Reshaping a nanobody against a Lachnospiraceae TIGR04540 family protein

A phenylalanine sits in a loop of our target, a TIGR04540 family protein from Lachnospiraceae, offering a binder both an aromatic ring to lean on and a backbone to pair with. Around it lie polar loop residues and helices bearing lysines and glutamines.

The target sequence is: MKYRTYCKNQRDVAFVINGIIDKYWCGKLSEKEMKEDILTLYENNKEKLFKDGQFTKIIQQQCGKKRINVISQILKNKLEKLE

The starting nanobody is: QVQLVESGGGSVQAGGSLRLSCAASGNIDSLNSMGWFRQAPGKEREGVAALNRGNGLTYYADSVKGRFTVSLDNAKNTVYLQMNSLKPEDTALYYCAAGTGIIVSSNFKVSGFDYWGQGTQVTVSA

Predicted complex (target, then binder):
Amino acid sequence: MKYRTYCKNQRDVAFVINGIIDKYWCGKLSEKEMKEDILTLYENNKEKLFKDGQFTKIIQQQCGKKRINVISQILKNKLEKLE
Amino acid sequence: QVQLVESGGGSVQAGGSLRLSCAASGNIDSLNSMGWFRQAPGKEREGVAALNRGNGLTYYADSVKGRFTVSLDNAKNTVYLQMNSLKPEDTALYYCAAGTGIIVSSNFKVSGFDYWGQGTQVTVSA
């Protein structure tokens, strides 16, 4: 169920990211579905995810390096020019 | 503590190549991003090229894309900047930088990096 595409704060975004990635890792989402959900979350919440060309410290801490690196790959082309 | 030591700077004619090296030592396991900045006289320090150590993605300023290549040798904990087709505009003091943040964009900033080398001069004559 798609409960939220717009999140209240950085911790809420991190919670949604973790749910998406964990469902993919346990086989409950296809790679295509996982990528689509991450792209939608990015488009609706990008100012909560990034600062100075990097993930925010809260997102990095809450999601962990492994999930963040997956997201970085999915978003590579979207993020190349991010301020 | 992390220490960064640059080498490989020098003088070269336009069109030439140089390869910069930056050896990292100390508590380097926490470093997630490494790269290069430069500062020309009278200008602000700007990002040149950087990489994410965890997934190998690389990021380049538009002014150097296609000419410069950043790479990492994990065995030596050394990041390189291969600079080809050098232009007089590339003349600057080049700094190695590293940090715990995870870089995602070619628009990376000085504020995103925690550790810095002393810099190595690159001079490109017409």

Every structure and outcome here reflects a computed view of the interface, and none comes from an experiment. Residues are numbered sequentially along each chain, without an antibody numbering scheme.

At the start, the binder's CDR3 runs along the target loop, with I102 and V104 against that phenylalanine, F55. CDR2 lies on the target helix bearing N69, S72, Q73 and K76, while CDR1 reaches target K65. Each trial makes substitutions in the template, meaning the best binder so far.

Trial 1, N52F/L57S in CDR2, is predicted to be damaging. Phenylalanine trades a hydrogen bond to target N69 for packing against it. Leucine covers target S72, Q73 and K76, whereas the small serine only grazes the latter two. Either change could be responsible, and the starting design remains the template.

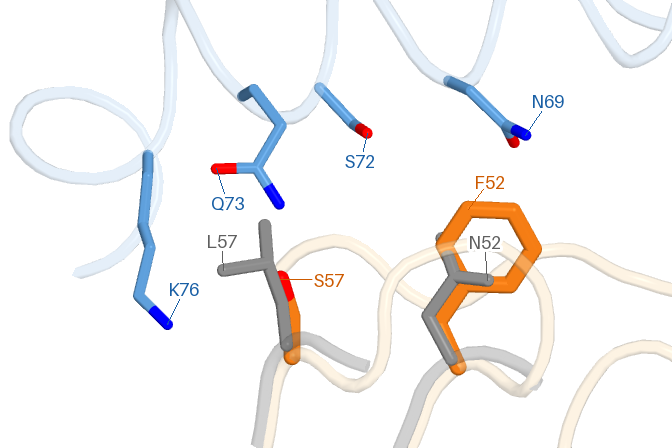
N52F/L57S beside target N69, S72, Q73 and K76, with old side chains in gray, new ones in orange and target residues in blue. In every panel, a dashed line is a polar contact in that particular model; the discussion ignores those that don't recur across predictions.

Trial 2 puts V104T/S106F into CDR3, and predicted affinity falls. In the template, V104 nestles against target F50, Q54, F55 and L79, and S106 hydrogen bonds to the backbone of target E80. The variant cannot be placed reliably, so its contacts are unknown, though threonine's hydroxyl may be unwelcome in such greasy surroundings.

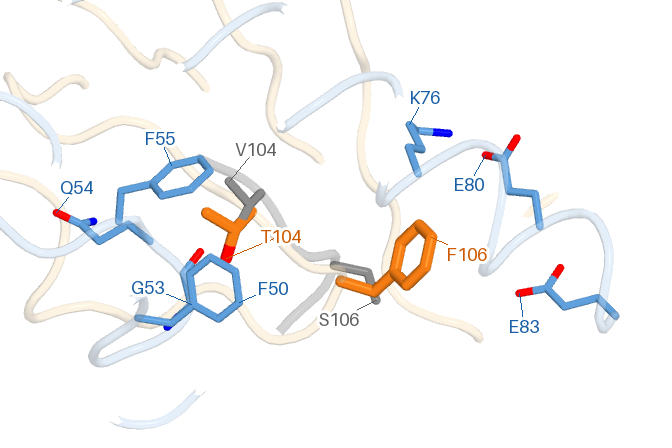
V104T/S106F with target F50, G53, Q54, F55, K76, E80 and E83.

Trial 3, L57A/Y59I in CDR2, gives a predicted loss. Leucine's packing on the helix and tyrosine's light touch on target K76 both disappear, and binder N52 loses its hydrogen bond to target N69. A few new CDR3 contacts apparently cannot make up for a looser CDR2.

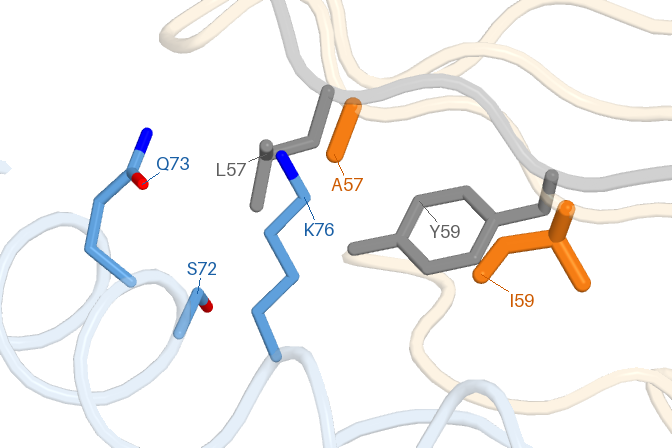
L57A/Y59I near target S72, Q73 and K76.

Trial 4 puts S105F/S111G into CDR3, and predicted affinity rises. F105 keeps serine's backbone pairing with target G53 and exchanges its contacts with target L82 for packing on Y42, F50 and L79, a hydrophobic patch well suited to a ring. Glycine gives up a hydrogen bond to target D52, although the backbone of binder K109 now pairs with that residue. The ring is a plausible cause, but the two effects cannot be separated. Both substitutions enter the template.

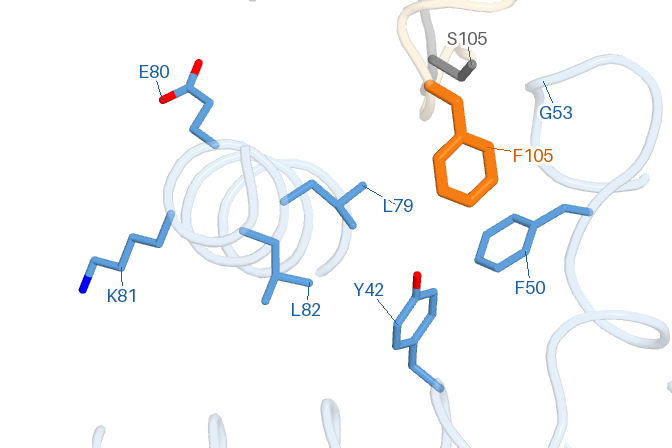
S105F among target Y42, F50, G53, L79 and L82.

Trial 5, S33R/L57N, is predicted to be strongly damaging. In the template, S33 of CDR1 just brushes target Q54 and L57 rests on the helix. No trustworthy arrangement emerges for the variant. Arginine may crowd the interface, and asparagine may be a poor substitute for leucine's nonpolar surface.

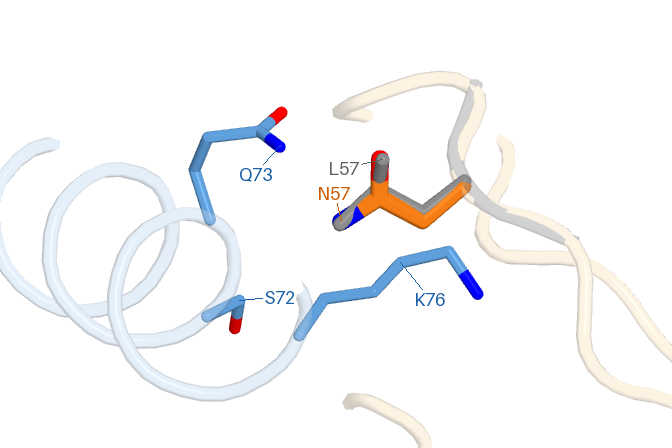
L57N laid onto the template's pose, beside target S72, Q73 and K76.

Trial 6, G101N/V104W in CDR3, brings a large predicted loss. The original glycine skims target Q54, K57 and Q60, while the valine fits against F50, Q54 and F55. The variant's position is uncertain, but tryptophan could simply be too big for valine's place.

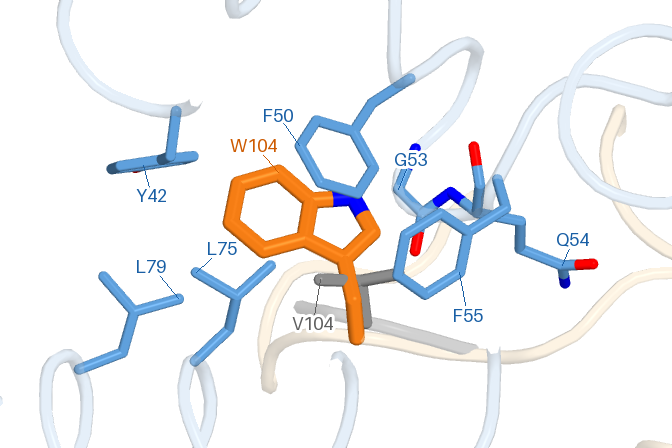
V104W with target Y42, F50, G53, Q54, F55, L75 and L79.

Trial 7, N32D/I102W, is predicted to be advantageous. In CDR1, aspartate turns a hydrogen bond with target K65 into a salt bridge. In CDR3, tryptophan preserves the backbone bonds to target F55 and Q60 and the packing on F55 and I68, while its side chain leaves Q60 and reaches N69 and S72. Charge pairing and broader coverage may both help, and the pair is carried forward.

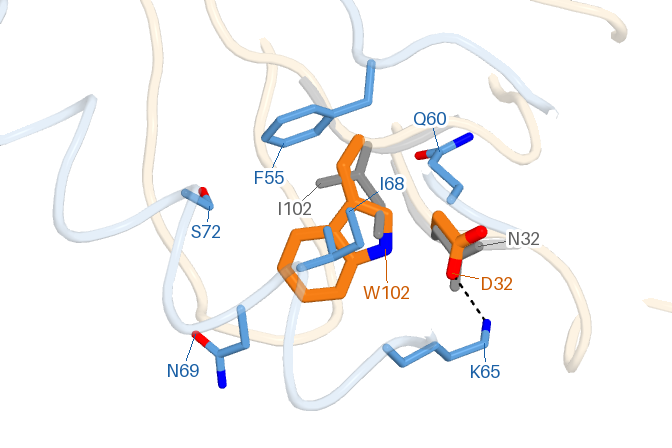
N32D/I102W with target F55, Q60, K65, I68, N69 and S72.

With V104I/G112S in trial 8, predicted affinity falls sharply. The template's V104 is enclosed by target F50, Q54, F55 and L75, and the backbone of its G112 bonds to Q54. There is no dependable model of the new contacts. Even one extra carbon may overfill the valine's site, or CDR3 may need glycine's flexibility at 112.

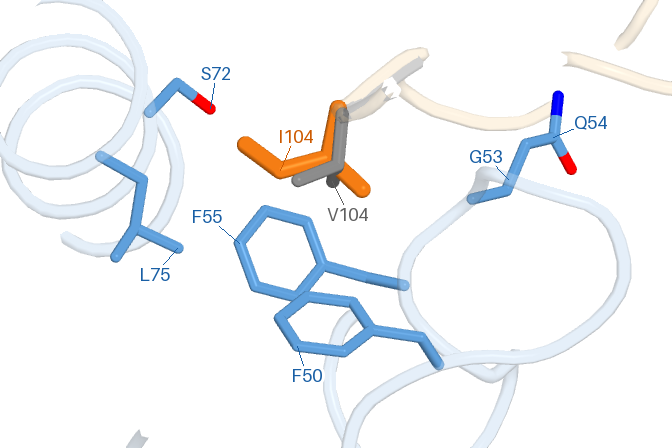
V104I among target F50, G53, Q54, F55, S72 and L75.

Trial 9, I103K/G111D in CDR3, is predicted to be very damaging. The old residues make only glancing contact, isoleucine with target G53, Q54 and S72 and glycine with target D52. The variant has no reliable placement, so contacts do not explain the size of the drop.

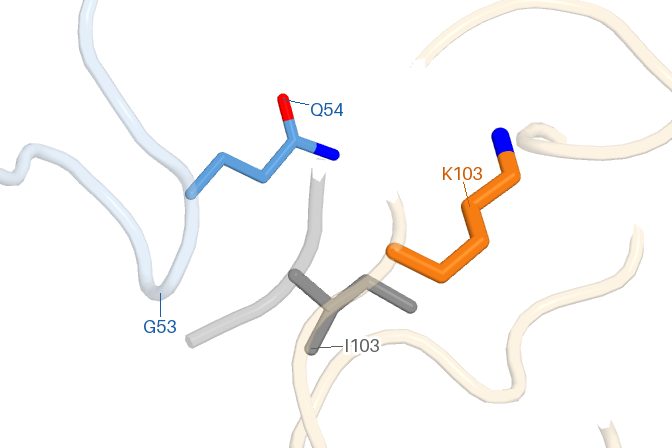
I103K next to target G53 and Q54.

Trial 10 introduces G101H/W102H, for a predicted loss. Locally, things look good: H101 packs against target Q54 and hydrogen bonds to it, while H102 retains tryptophan's partners and adds a bond to target S72. Elsewhere, however, binder D32 loses its salt bridge, and binder N55 and G112 each lose a hydrogen bond. The cost may lie in these indirect changes.

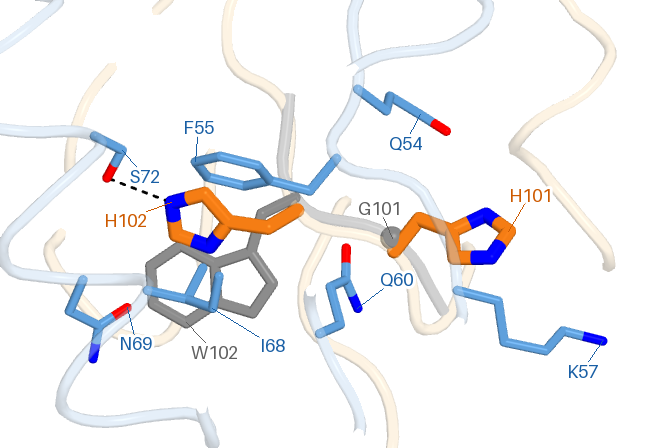
G101H/W102H with target Q54, F55, K57, Q60, I68, N69 and S72.

In trial 11, F105M/G111R lowers predicted affinity. Methionine holds on to target F50 and G53 but misses Y42 and L79, which the ring reaches. Arginine lies against target D52, but also brings its positive charge close to target K51. Thinner packing and repulsion are both reasonable suspects.

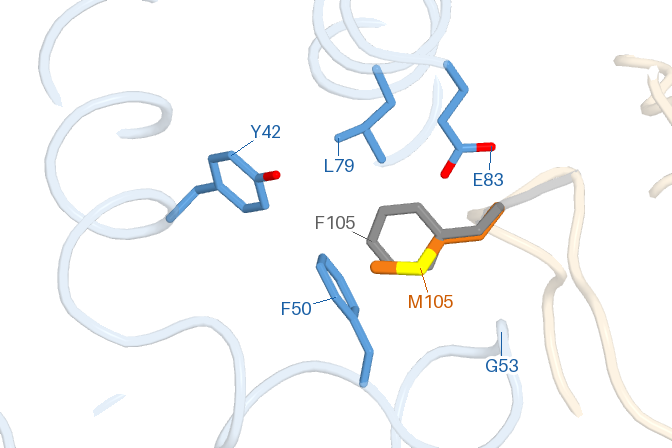
F105M with target Y42, F50, G53, L79 and E83.

Trial 12, G54A/F113Y, is predicted to be damaging. Alanine in CDR2 loses glycine's faint contact with target N69, and tyrosine in CDR3 grazes target Q54 just as phenylalanine does. Binder W102 gains contacts, but N55, L57 and Y59 lose theirs with target S72, Q73 and K76 respectively, which suggests that CDR2 sits less well.

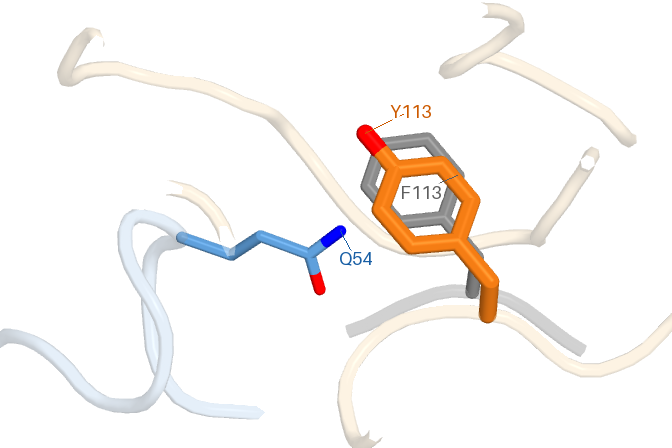
F113Y beside target Q54.

Trial 13, L57Y/G111E, is predicted to be tolerated, with no clear change, and the template stays as it is. Tyrosine covers target Q73 and K76 as leucine does, so another large side chain seems able to do this job. Glutamate comes near the like charge of target D52 without an evident net penalty, though the two substitutions could offset each other.

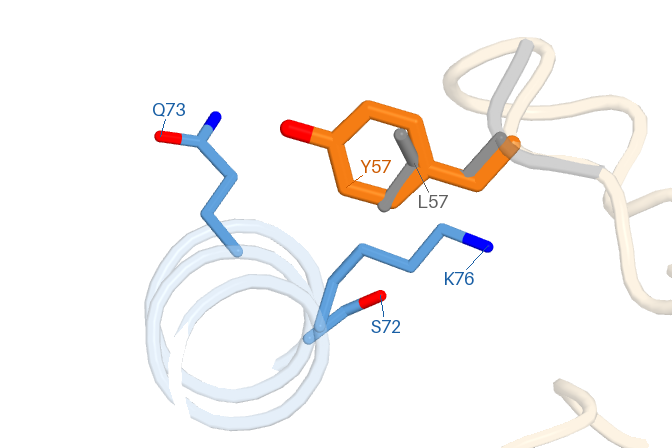
L57Y near target S72, Q73 and K76.

Trial 14, D32E/N52S, produces a large predicted loss. Glutamate has aspartate's charge, yet it loses the salt bridge to target K65 and finds no other stable partner, which suggests that length matters here. Serine gives up only a slight contact with target S72, but binder N55 and W102 also let go of that residue, so the blame may be shared.

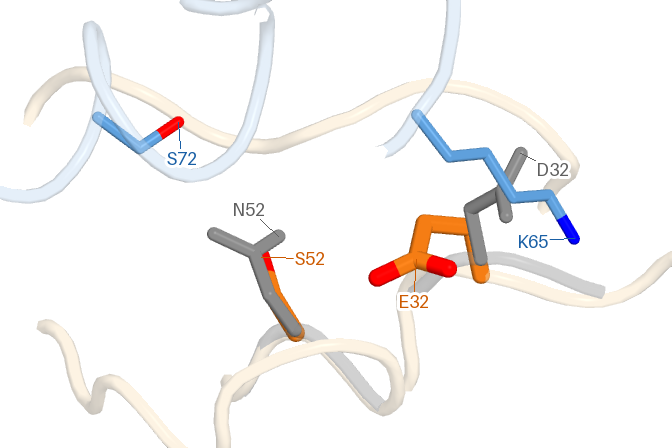
D32E/N52S with target K65 and S72.

Trial 15, G101L/G111S in CDR3, produces a predicted gain. Leucine packs against target Q54, K57 and Q60, which glycine hardly reaches, and its backbone bonds to Q54. These polar residues have hydrocarbon stems that can suit a nonpolar neighbor. Serine restores the starting hydrogen bond to target D52, and binder F113 settles onto target Q54, although a few hydrogen bonds are lost elsewhere. Either substitution may contribute, and both join the template.

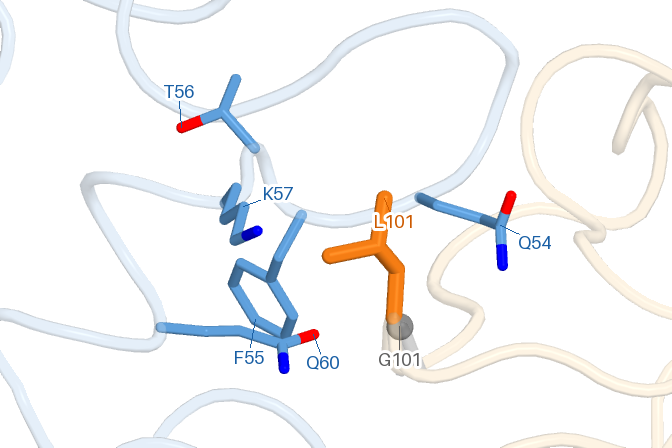
G101L with target Q54, F55, T56, K57 and Q60.

With F108Y/F113V in trial 16, predicted affinity falls steeply. In the template, F108 lightly touches target D52 and G53, and F113 rests on target Q54. The variant cannot be positioned with confidence. These modest contacts hardly account for the result, so one or both phenylalanines may help to shape CDR3.

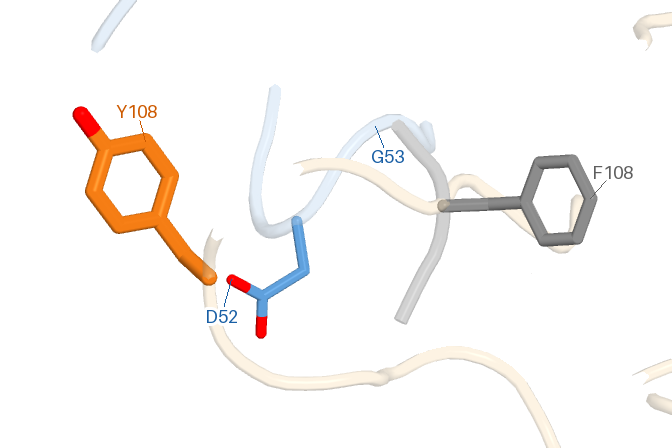
F108Y laid onto the template's pose, near target D52 and G53.

The best design overall is the one from trial 15: QVQLVESGGGSVQAGGSLRLSCAASGNIDSLDSMGWFRQAPGKEREGVAALNRGNGLTYYADSVKGRFTVSLDNAKNTVYLQMNSLKPEDTALYYCAAGTLWIVFSNFKVSGFDYWGQGTQVTVSA

It carries N32D/G101L/I102W/S105F, with position 111 back at its original serine. Its predicted affinity is far above that of the starting nanobody, and its interface is modelled with confidence.

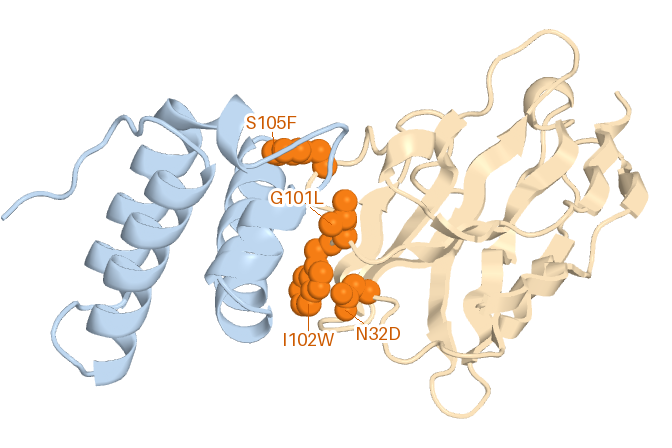
The whole final complex, with the target in pale blue, the binder in pale orange and the N32D/G101L/I102W/S105F side chains as orange spheres.

Because the substitutions come in pairs, lessons about single positions are inferences. The predictions favor a CDR3 that pairs its backbone with target D52, G53 and F55 and surrounds those bonds with hydrophobic side chains. That means leucine at 101 against target Q54, K57 and Q60, tryptophan at 102 between target F55 and the helix, a compact valine at 104, and phenylalanine at 105 on target Y42, F50 and L79. Around this core, they favor aspartate at binder position 32 for target K65, and a large side chain such as leucine or tyrosine at 57 for target Q73 and K76. Serine at 111 suits target D52 but appears dispensable.

The predictions go against variants with small or short polar residues at 57, glutamate at 32, histidines at 101 and 102, lysine at 103 or methionine at 105. Every pair that replaces the binder's V104, F108, G112 or F113 is also a predicted loss, so even conservative changes there deserve caution.